# Designing a minibinder against HlyU, one variant at a time

An exposed strand poses a mixed chemical problem: a binder must cover its nonpolar side chains, pair with its backbone and tolerate the charges nearby. The site on this target, the transcriptional activator HlyU from Pseudovibrio (possibly just one domain of it), offered such a strand, bordered by arginine, lysine and acidic residues.

Target sequence: MGFFSRLFGGNKDENSAPAAKAEEFEGYLIYSEPSRRGGQWQTAGRITKQFGEETKEHVFIRADTHASEDEAKEFSSRKAKQIIKEMGDGMFT

Starting 71-residue minibinder: SLPSYKEIRDFVWALRKMSRREAFASFEKFLAEHGPGVKEQIKKMLNAIEPDDGGFRKVRKLLKEFLKILQ

Predicted complex (target, then binder):
């Protein structure tokens, strides 16, 4: 928990930027955001990339769920990396 | 007001366990609550679900039907 506090720095960007959850991969930002589903965690997240002043976003969800949030985050990160490798910027179209 | 990404994701998840009749009733309620602006959010969610994810096959079909209603 202290680790995430250091990442945010305590300014306005903390409220609008989930940087503490962001993972940088091949120029994209990955936000692994599993959803709680009846005691399990659904694989889900977002991928963003900045194009000039505009930030584009691709969301992904899967039907699979996992026993823990950490496990679901790991699967979400792996899915996001696969999407980036397969689609690149094409995910935003 | 427009639904957040989380609200749309939760709506989509709930559709998995609904009968077709229940799903359409819930969609009408969701639309009444958020207005026709949900169309773009449903498109975004349809694109978020992989075509080969068998756990969402029924939901993808329902979302496509919802989009036709919104046209």
């Amino acid at each position: 928990m202290g680790f995430f506090s250091r990442l945010f720095g305590g300014n306005k960007d903390e409220n609008s930027a989930p940087a503490a959850k962001a993972e940088e991969f091949e120029g994209y930002l990955i936000y692994s955001e599993p959803s709680r589903r009846g005691g399990q965690w659904q694989t889900a997240g977002r991928i963003t990339k900045q194009f000039g002043e505009e930030t584009k976003e691709h969301v992904f969800i899967r039907a699979d769920t996992h026993a823990s949030e950490d496990e679901a985050k790991e699967f979400s990160s792996r899915k996001a990396k696969q999407i980036i490798k397969e689609m690149g910027d094409g995910m935003f179209t | 007001s427009l639904p957040s990404y989380k609200e749309i994701r939760d709506f989509v998840w709930a559709l998995r366990k609904m009968s077709r009749r229940e799903a359409f009733a819930s969609f009408e309620k969701f639309l009444a609550e958020h207005g026709p602006g949900v169309k773009e959010q449903i498109k975004k969610m349809l694109n978020a679900i992989e075509p080969d994810d068998g756990g969402f096959r029924k939901v993808r079909k329902l979302l496509k039907e919802f989009l036709k209603i919104l046209q």

None of these binders was made or assayed; all structures and binding effects are predictions.

In the starting model, the binder's first helix lay across target S35, R37 and I61. Binder A48, in the third helix, paired backbone to backbone with target I61, and the following loop reached target R62, A63 and K79. Each variant was compared with its parent, the best design up to that point. Replacements always refer to the binder.

## M45F, E50W and D53N

Binder M45, in the third helix, had no steady target contact. In the loop, E50 formed a salt bridge with target K79, while D53 hydrogen-bonded to the backbone of target A63. Together, the replacements were predicted to be strongly deleterious. No reliable bound arrangement emerged, and no single replacement could be blamed.

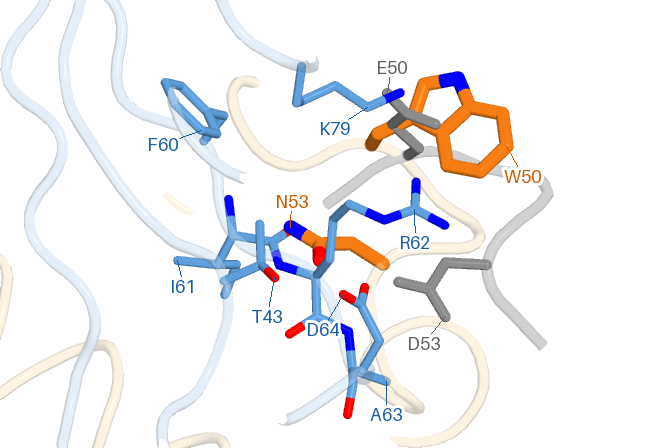
E50W and D53N laid onto the parent's pose near target R62, A63 and K79, with old side chains gray, new ones orange and target residues blue. These views use one predicted model apiece and draw its polar contacts as dashes; the text goes by what most predictions agree on, which may be fewer bonds.

## E50F

Binder E50 both packed against target K79 and paired with its charge. Phenylalanine ranked far worse, leaving the binder without a dependable pose. A bulky nonpolar ring probably suited this charged patch poorly.

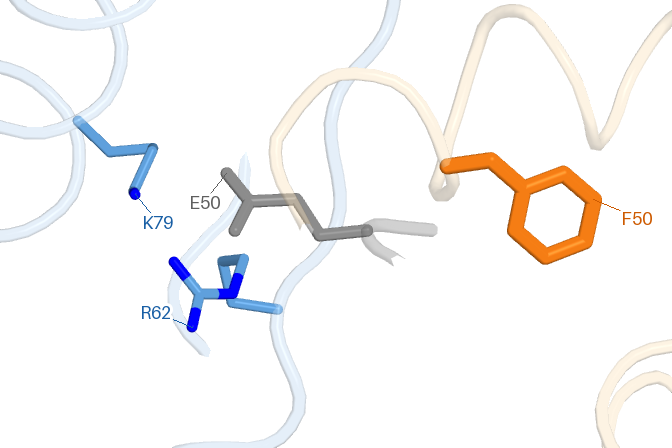
E50F with target R62 and K79.

## K29E, P36E and F56Y

Binder K29 and P36, in the second and third helices, made no lasting target contacts; the loop's F56 rested on target I61, R62 and A63. The combination was predicted to be neutral, and the parent was kept. The pose shifted, E29 hydrogen-bonded to the backbone of target G2, and Y56 retained the ring's packing while adding a hydrogen bond to target Q42. Tyrosine seemed tolerable, although its own effect was not isolated.

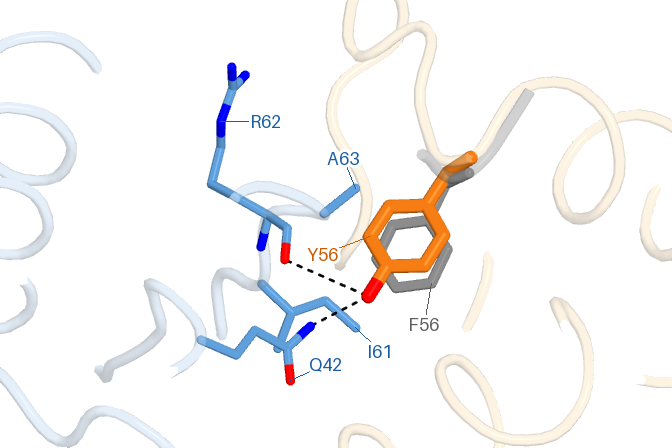
F56Y with target Q42, I61, R62 and A63, the old binder laid onto the new pose.

## R16L

Binder R16, in the first helix, only grazed target A63. Leucine was predicted to be highly deleterious, and the complex could not be modelled with confidence. So faint a contact did not explain the loss.

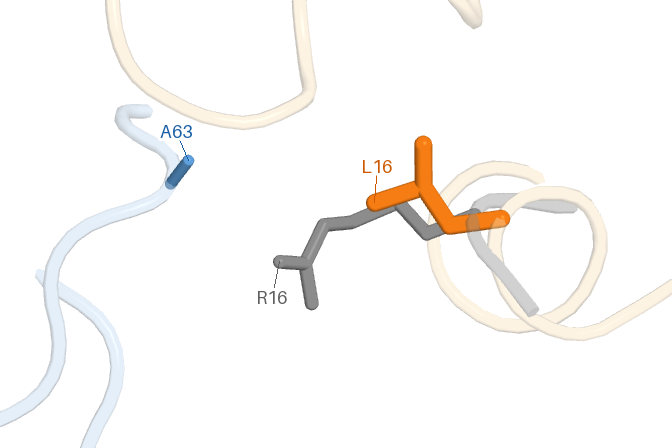
R16L laid onto the parent's pose beside target A63.

## F56N

The ring of binder F56 covered target I61, R62 and A63. With asparagine there, the variant ranked far below the parent and had no trustworthy pose. A small polar amide probably could not replace that broad packing surface.

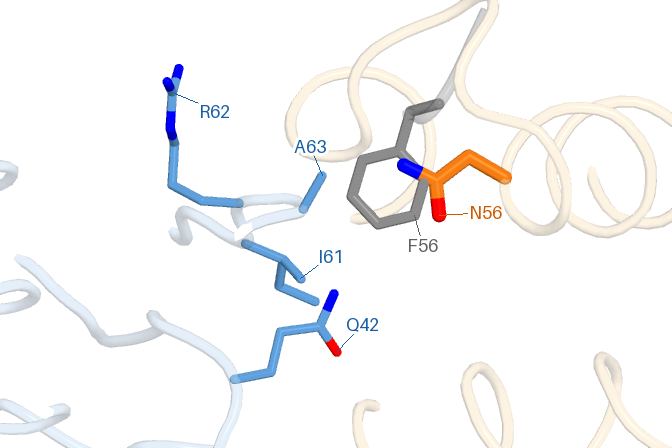
F56N with target Q42, I61, R62 and A63.

## R16M

Methionine, flexible and unbranched, replaced the binder arginine that brushed target A63. This variant ranked much worse, with no convincing docking. Since leucine had fared similarly, arginine's charge or polarity may have mattered in a way the contacts did not reveal.

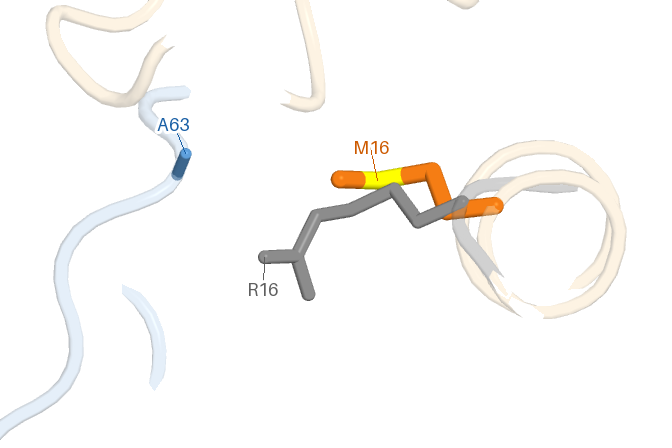
R16M laid onto the parent's pose beside target A63.

## D10R

Binder D10, in the first helix, formed a salt bridge with target R37. Reversing its charge was predicted to be severely deleterious. The binder found no well-defined placement, plausibly because an attractive pair had become two repelling arginines.

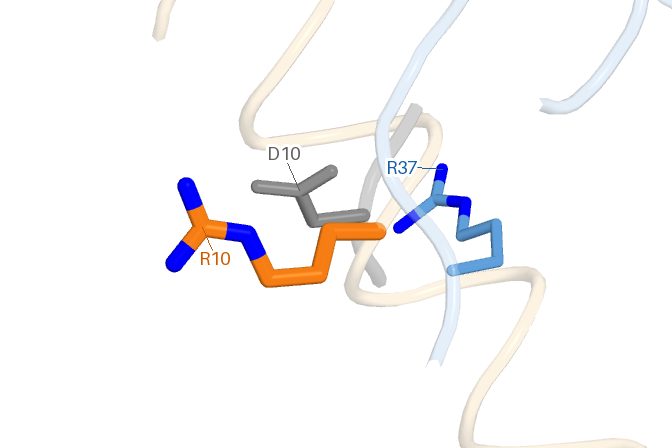
D10R laid onto the parent's pose beside target R37.

## R9Q

Binder R9, also in the first helix, hydrogen-bonded to target S35 and the backbone of target E33, and packed on target I61. Its own backbone bonded to target R37, whose positive charge lay close to its own. Glutamine was predicted to be strongly beneficial, and this variant became the parent.

Q9 kept the bonds to target S35 and R37 but gave up the others. Elsewhere, binder K44 gained a salt bridge with target E57 and packing on target V59. The neutral amide probably relieved repulsion while preserving useful hydrogen bonding.

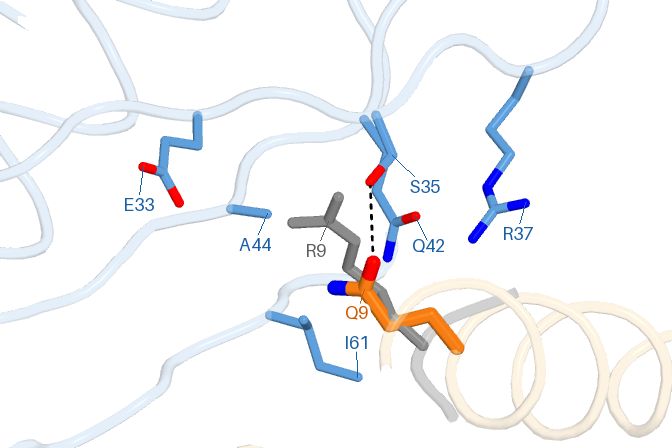
R9Q with target E33, S35, R37, Q42 and I61.

## K17G

Binder K17, in the first helix, had no persistent contact with the target. The glycine variant ranked far worse. G17 made no contact either, but binder K44 lost target E57 and V59, and binder A48 lost target F60. Glycine's flexibility may have destabilized the helix and disturbed the interface indirectly.

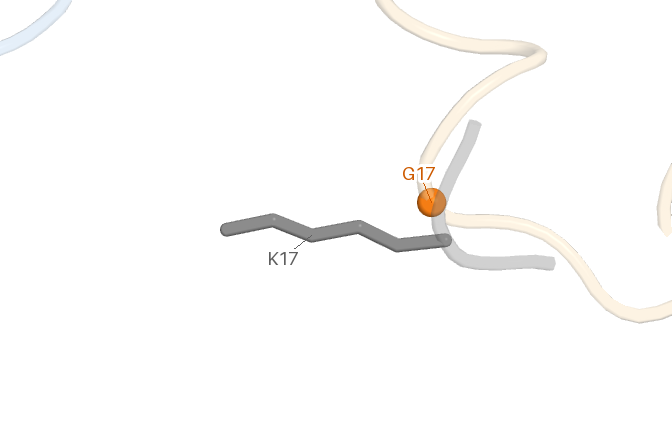
K17G, with no target residue close enough to draw.

## D53L

Binder D53 hydrogen-bonded to the backbone of target A63, near the like charge of target D64. Leucine was predicted to be very deleterious and yielded no credible pose. It removed the possible repulsion, but a hydrocarbon side chain cannot hydrogen-bond, which likely cost more.

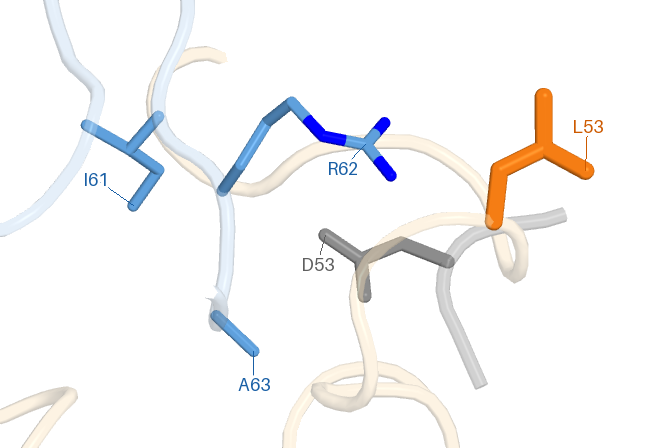
D53L laid onto the parent's pose near target I61, R62 and A63.

## E28R

Binder E28, in the second helix, did not steadily touch the target. Arginine ranked much worse. It too stayed off the target; binder Q9 and M45 gained packing on target I61, while binder K44 lost target E57 and V59. Why a remote charge reversal did this was unclear.

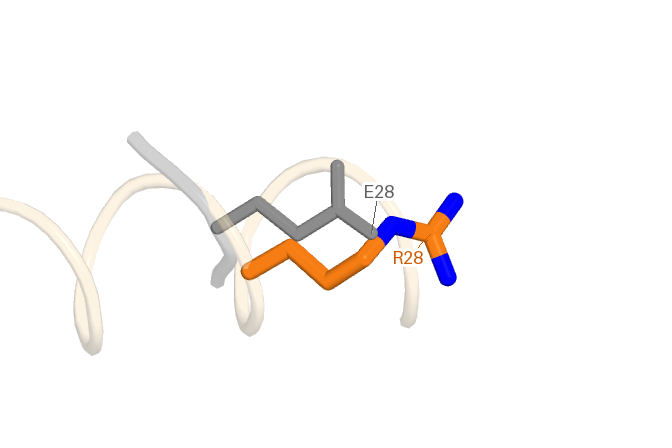
E28R, with no target residue within drawing range.

## E28R, E33K and I42L

Binder E28 and E33 in the second helix, and I42 in the third, all lacked steady target contacts. This set was predicted to be beneficial, and all three replacements passed into the new parent. None made a steady contact, so the interface offered no explanation. Because E28R alone had ranked far worse, E33K, I42L or both apparently changed or outweighed its effect.

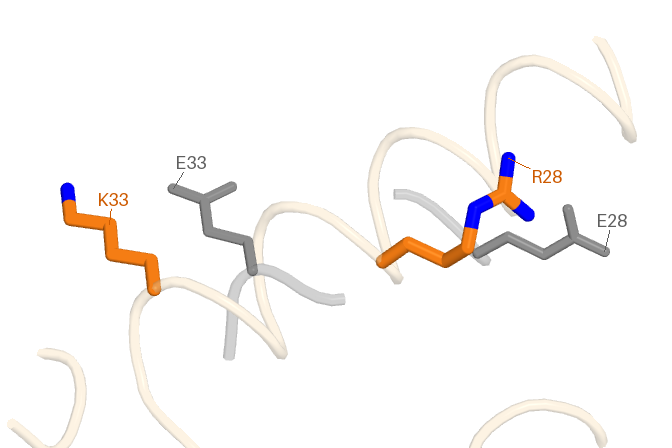
E28R and E33K, with no target residue near enough to show.

## V12M

In this parent, binder V12 in the first helix made only glancing contact with target I61. Methionine ranked far worse. M12 did pack on target I61, as did binder Q9, but binder I49 lost its place there. The longer side chain may have crowded out an existing contact.

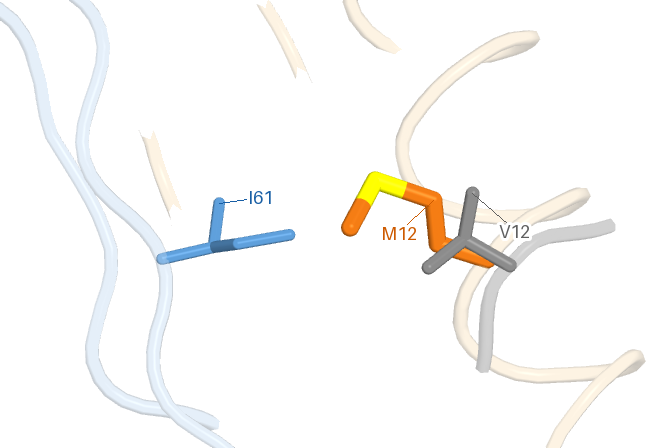
V12M with target I61.

## Y5M

Binder Y5, early in the first helix, packed against target V59. The methionine variant ranked better and took over as parent. M5 packed on the same valine. A flexible nonpolar chain may have fitted it more comfortably than a rigid ring, though the contacts did not establish why.

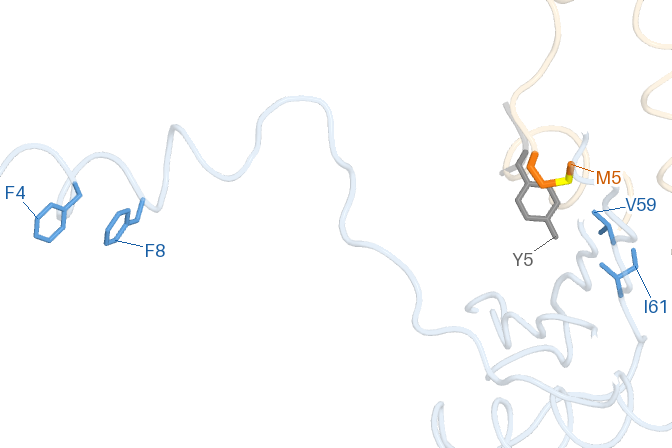
Y5M with target F4, F8, V59 and I61.

## D53E

Binder D53 now packed on target R62 as well as bonding to the backbone of target A63. Lengthening it to glutamate was predicted to be deleterious. E53 kept those contacts and remained near target D64, but binder E50 traded packing on target K79 for target R62. The extra methylene probably nudged the loop into a less favorable position.

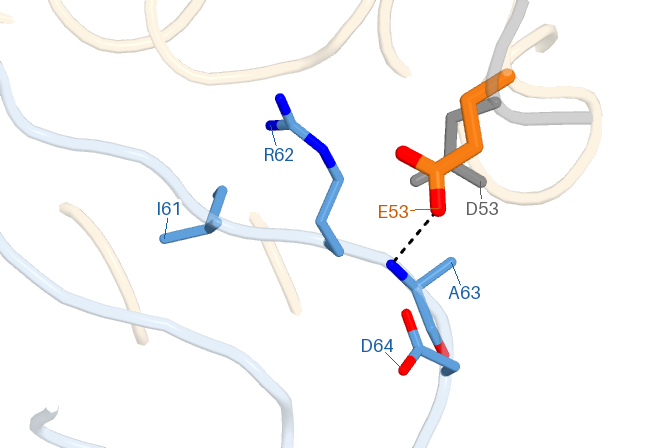
D53E with target I61, R62, A63 and D64, the old binder laid onto the new pose.

## F56T

Binder F56 still spanned target I61, R62 and A63. Threonine ranked far below it. T56 reached only target A63, the pose shifted, and binder K44 lost target E57 and V59. Like the asparagine result, this suggested that the position needed a large ring.

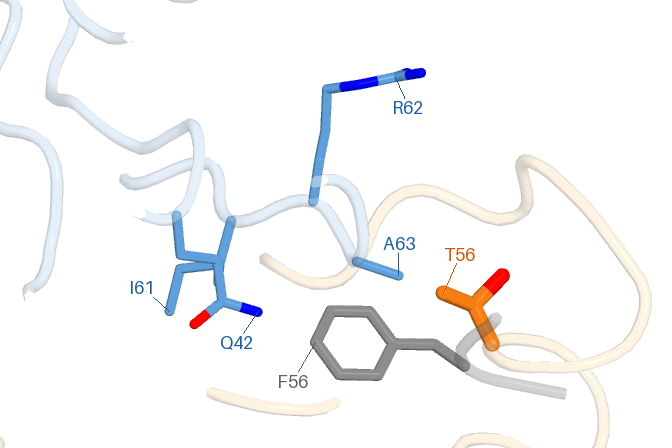
F56T with target Q42, I61, R62 and A63.

## D53N

Asparagine replaced the similarly shaped binder D53, which touched target R62 and the backbone of target A63. The variant ranked worse. N53 held no steady contact, and binder E50 lost its salt bridges to target R62 and K79. Considered with leucine and glutamate, this implied that both aspartate's charge and its short reach helped seat the loop.

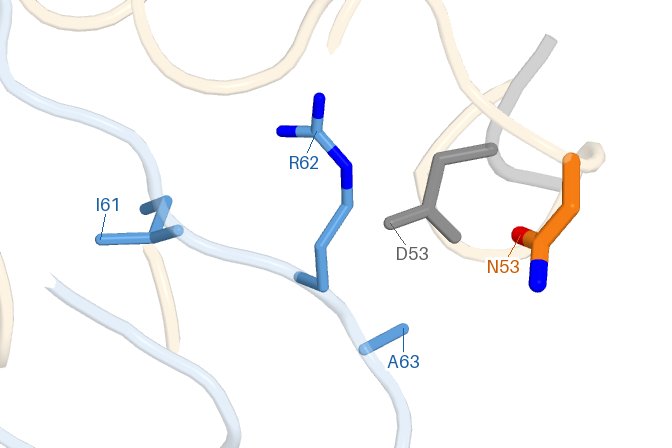
D53N with target I61, R62 and A63.

## E50Q

Binder E50 formed salt bridges with target R62 and K79 but lay near the like charge of target E86. Glutamine was predicted to be neutral, so the parent stayed. Q50 only skimmed target F60, I61, R62, K79 and I83. Lost attraction and relieved repulsion may have cancelled; the charge itself appeared dispensable.

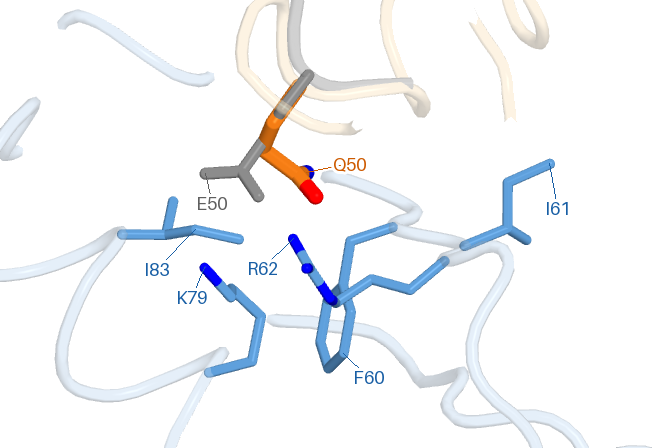
E50Q with target F60, I61, R62, K79 and I83.

## The final design

The best design carried Y5M, R9Q, E28R, E33K and I42L. It ranked far better than the start, with a confidently predicted interface.

Final sequence: SLPSMKEIQDFVWALRKMSRREAFASFRKFLAKHGPGVKEQLKKMLNAIEPDDGGFRKVRKLLKEFLKILQ

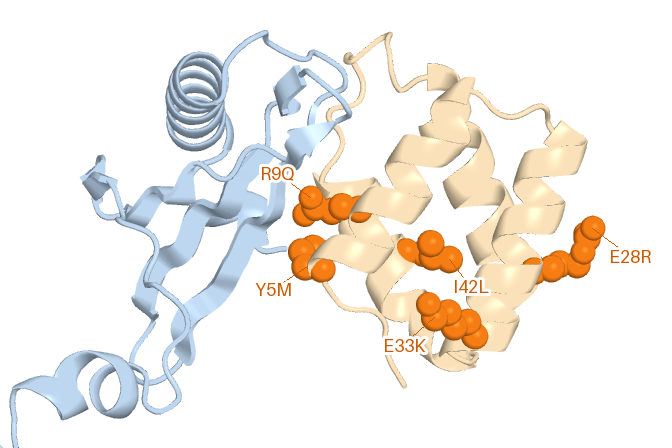
The final complex, with the target pale blue, the binder pale orange and side chains that differ from the start as orange spheres.

## What this target wants from a binder

The predictions favored nonpolar cover over target V59 to A63: methionine at binder position 5, the retained A48 and I49, and an aromatic ring at 56. Binder A48 also supplied backbone pairing, W13 packed on target R37, Q42, A63 and T65, and K44 paired with target E57, although none of these three was varied.

Near target R37, the models favored neutral, hydrogen-bonding glutamine at binder position 9 and an acid at 10. In the loop, they preferred aspartate at 53 and accepted glutamate or glutamine at 50.

The predictions argued against positive charge at binder positions 9 and 10, a ring at 50, small polar residues at 56 and a longer chain at 12. They also disfavored nonpolar replacements for binder R16, glycine at 17 and E28R on its own, even though those positions made little or no contact with the target.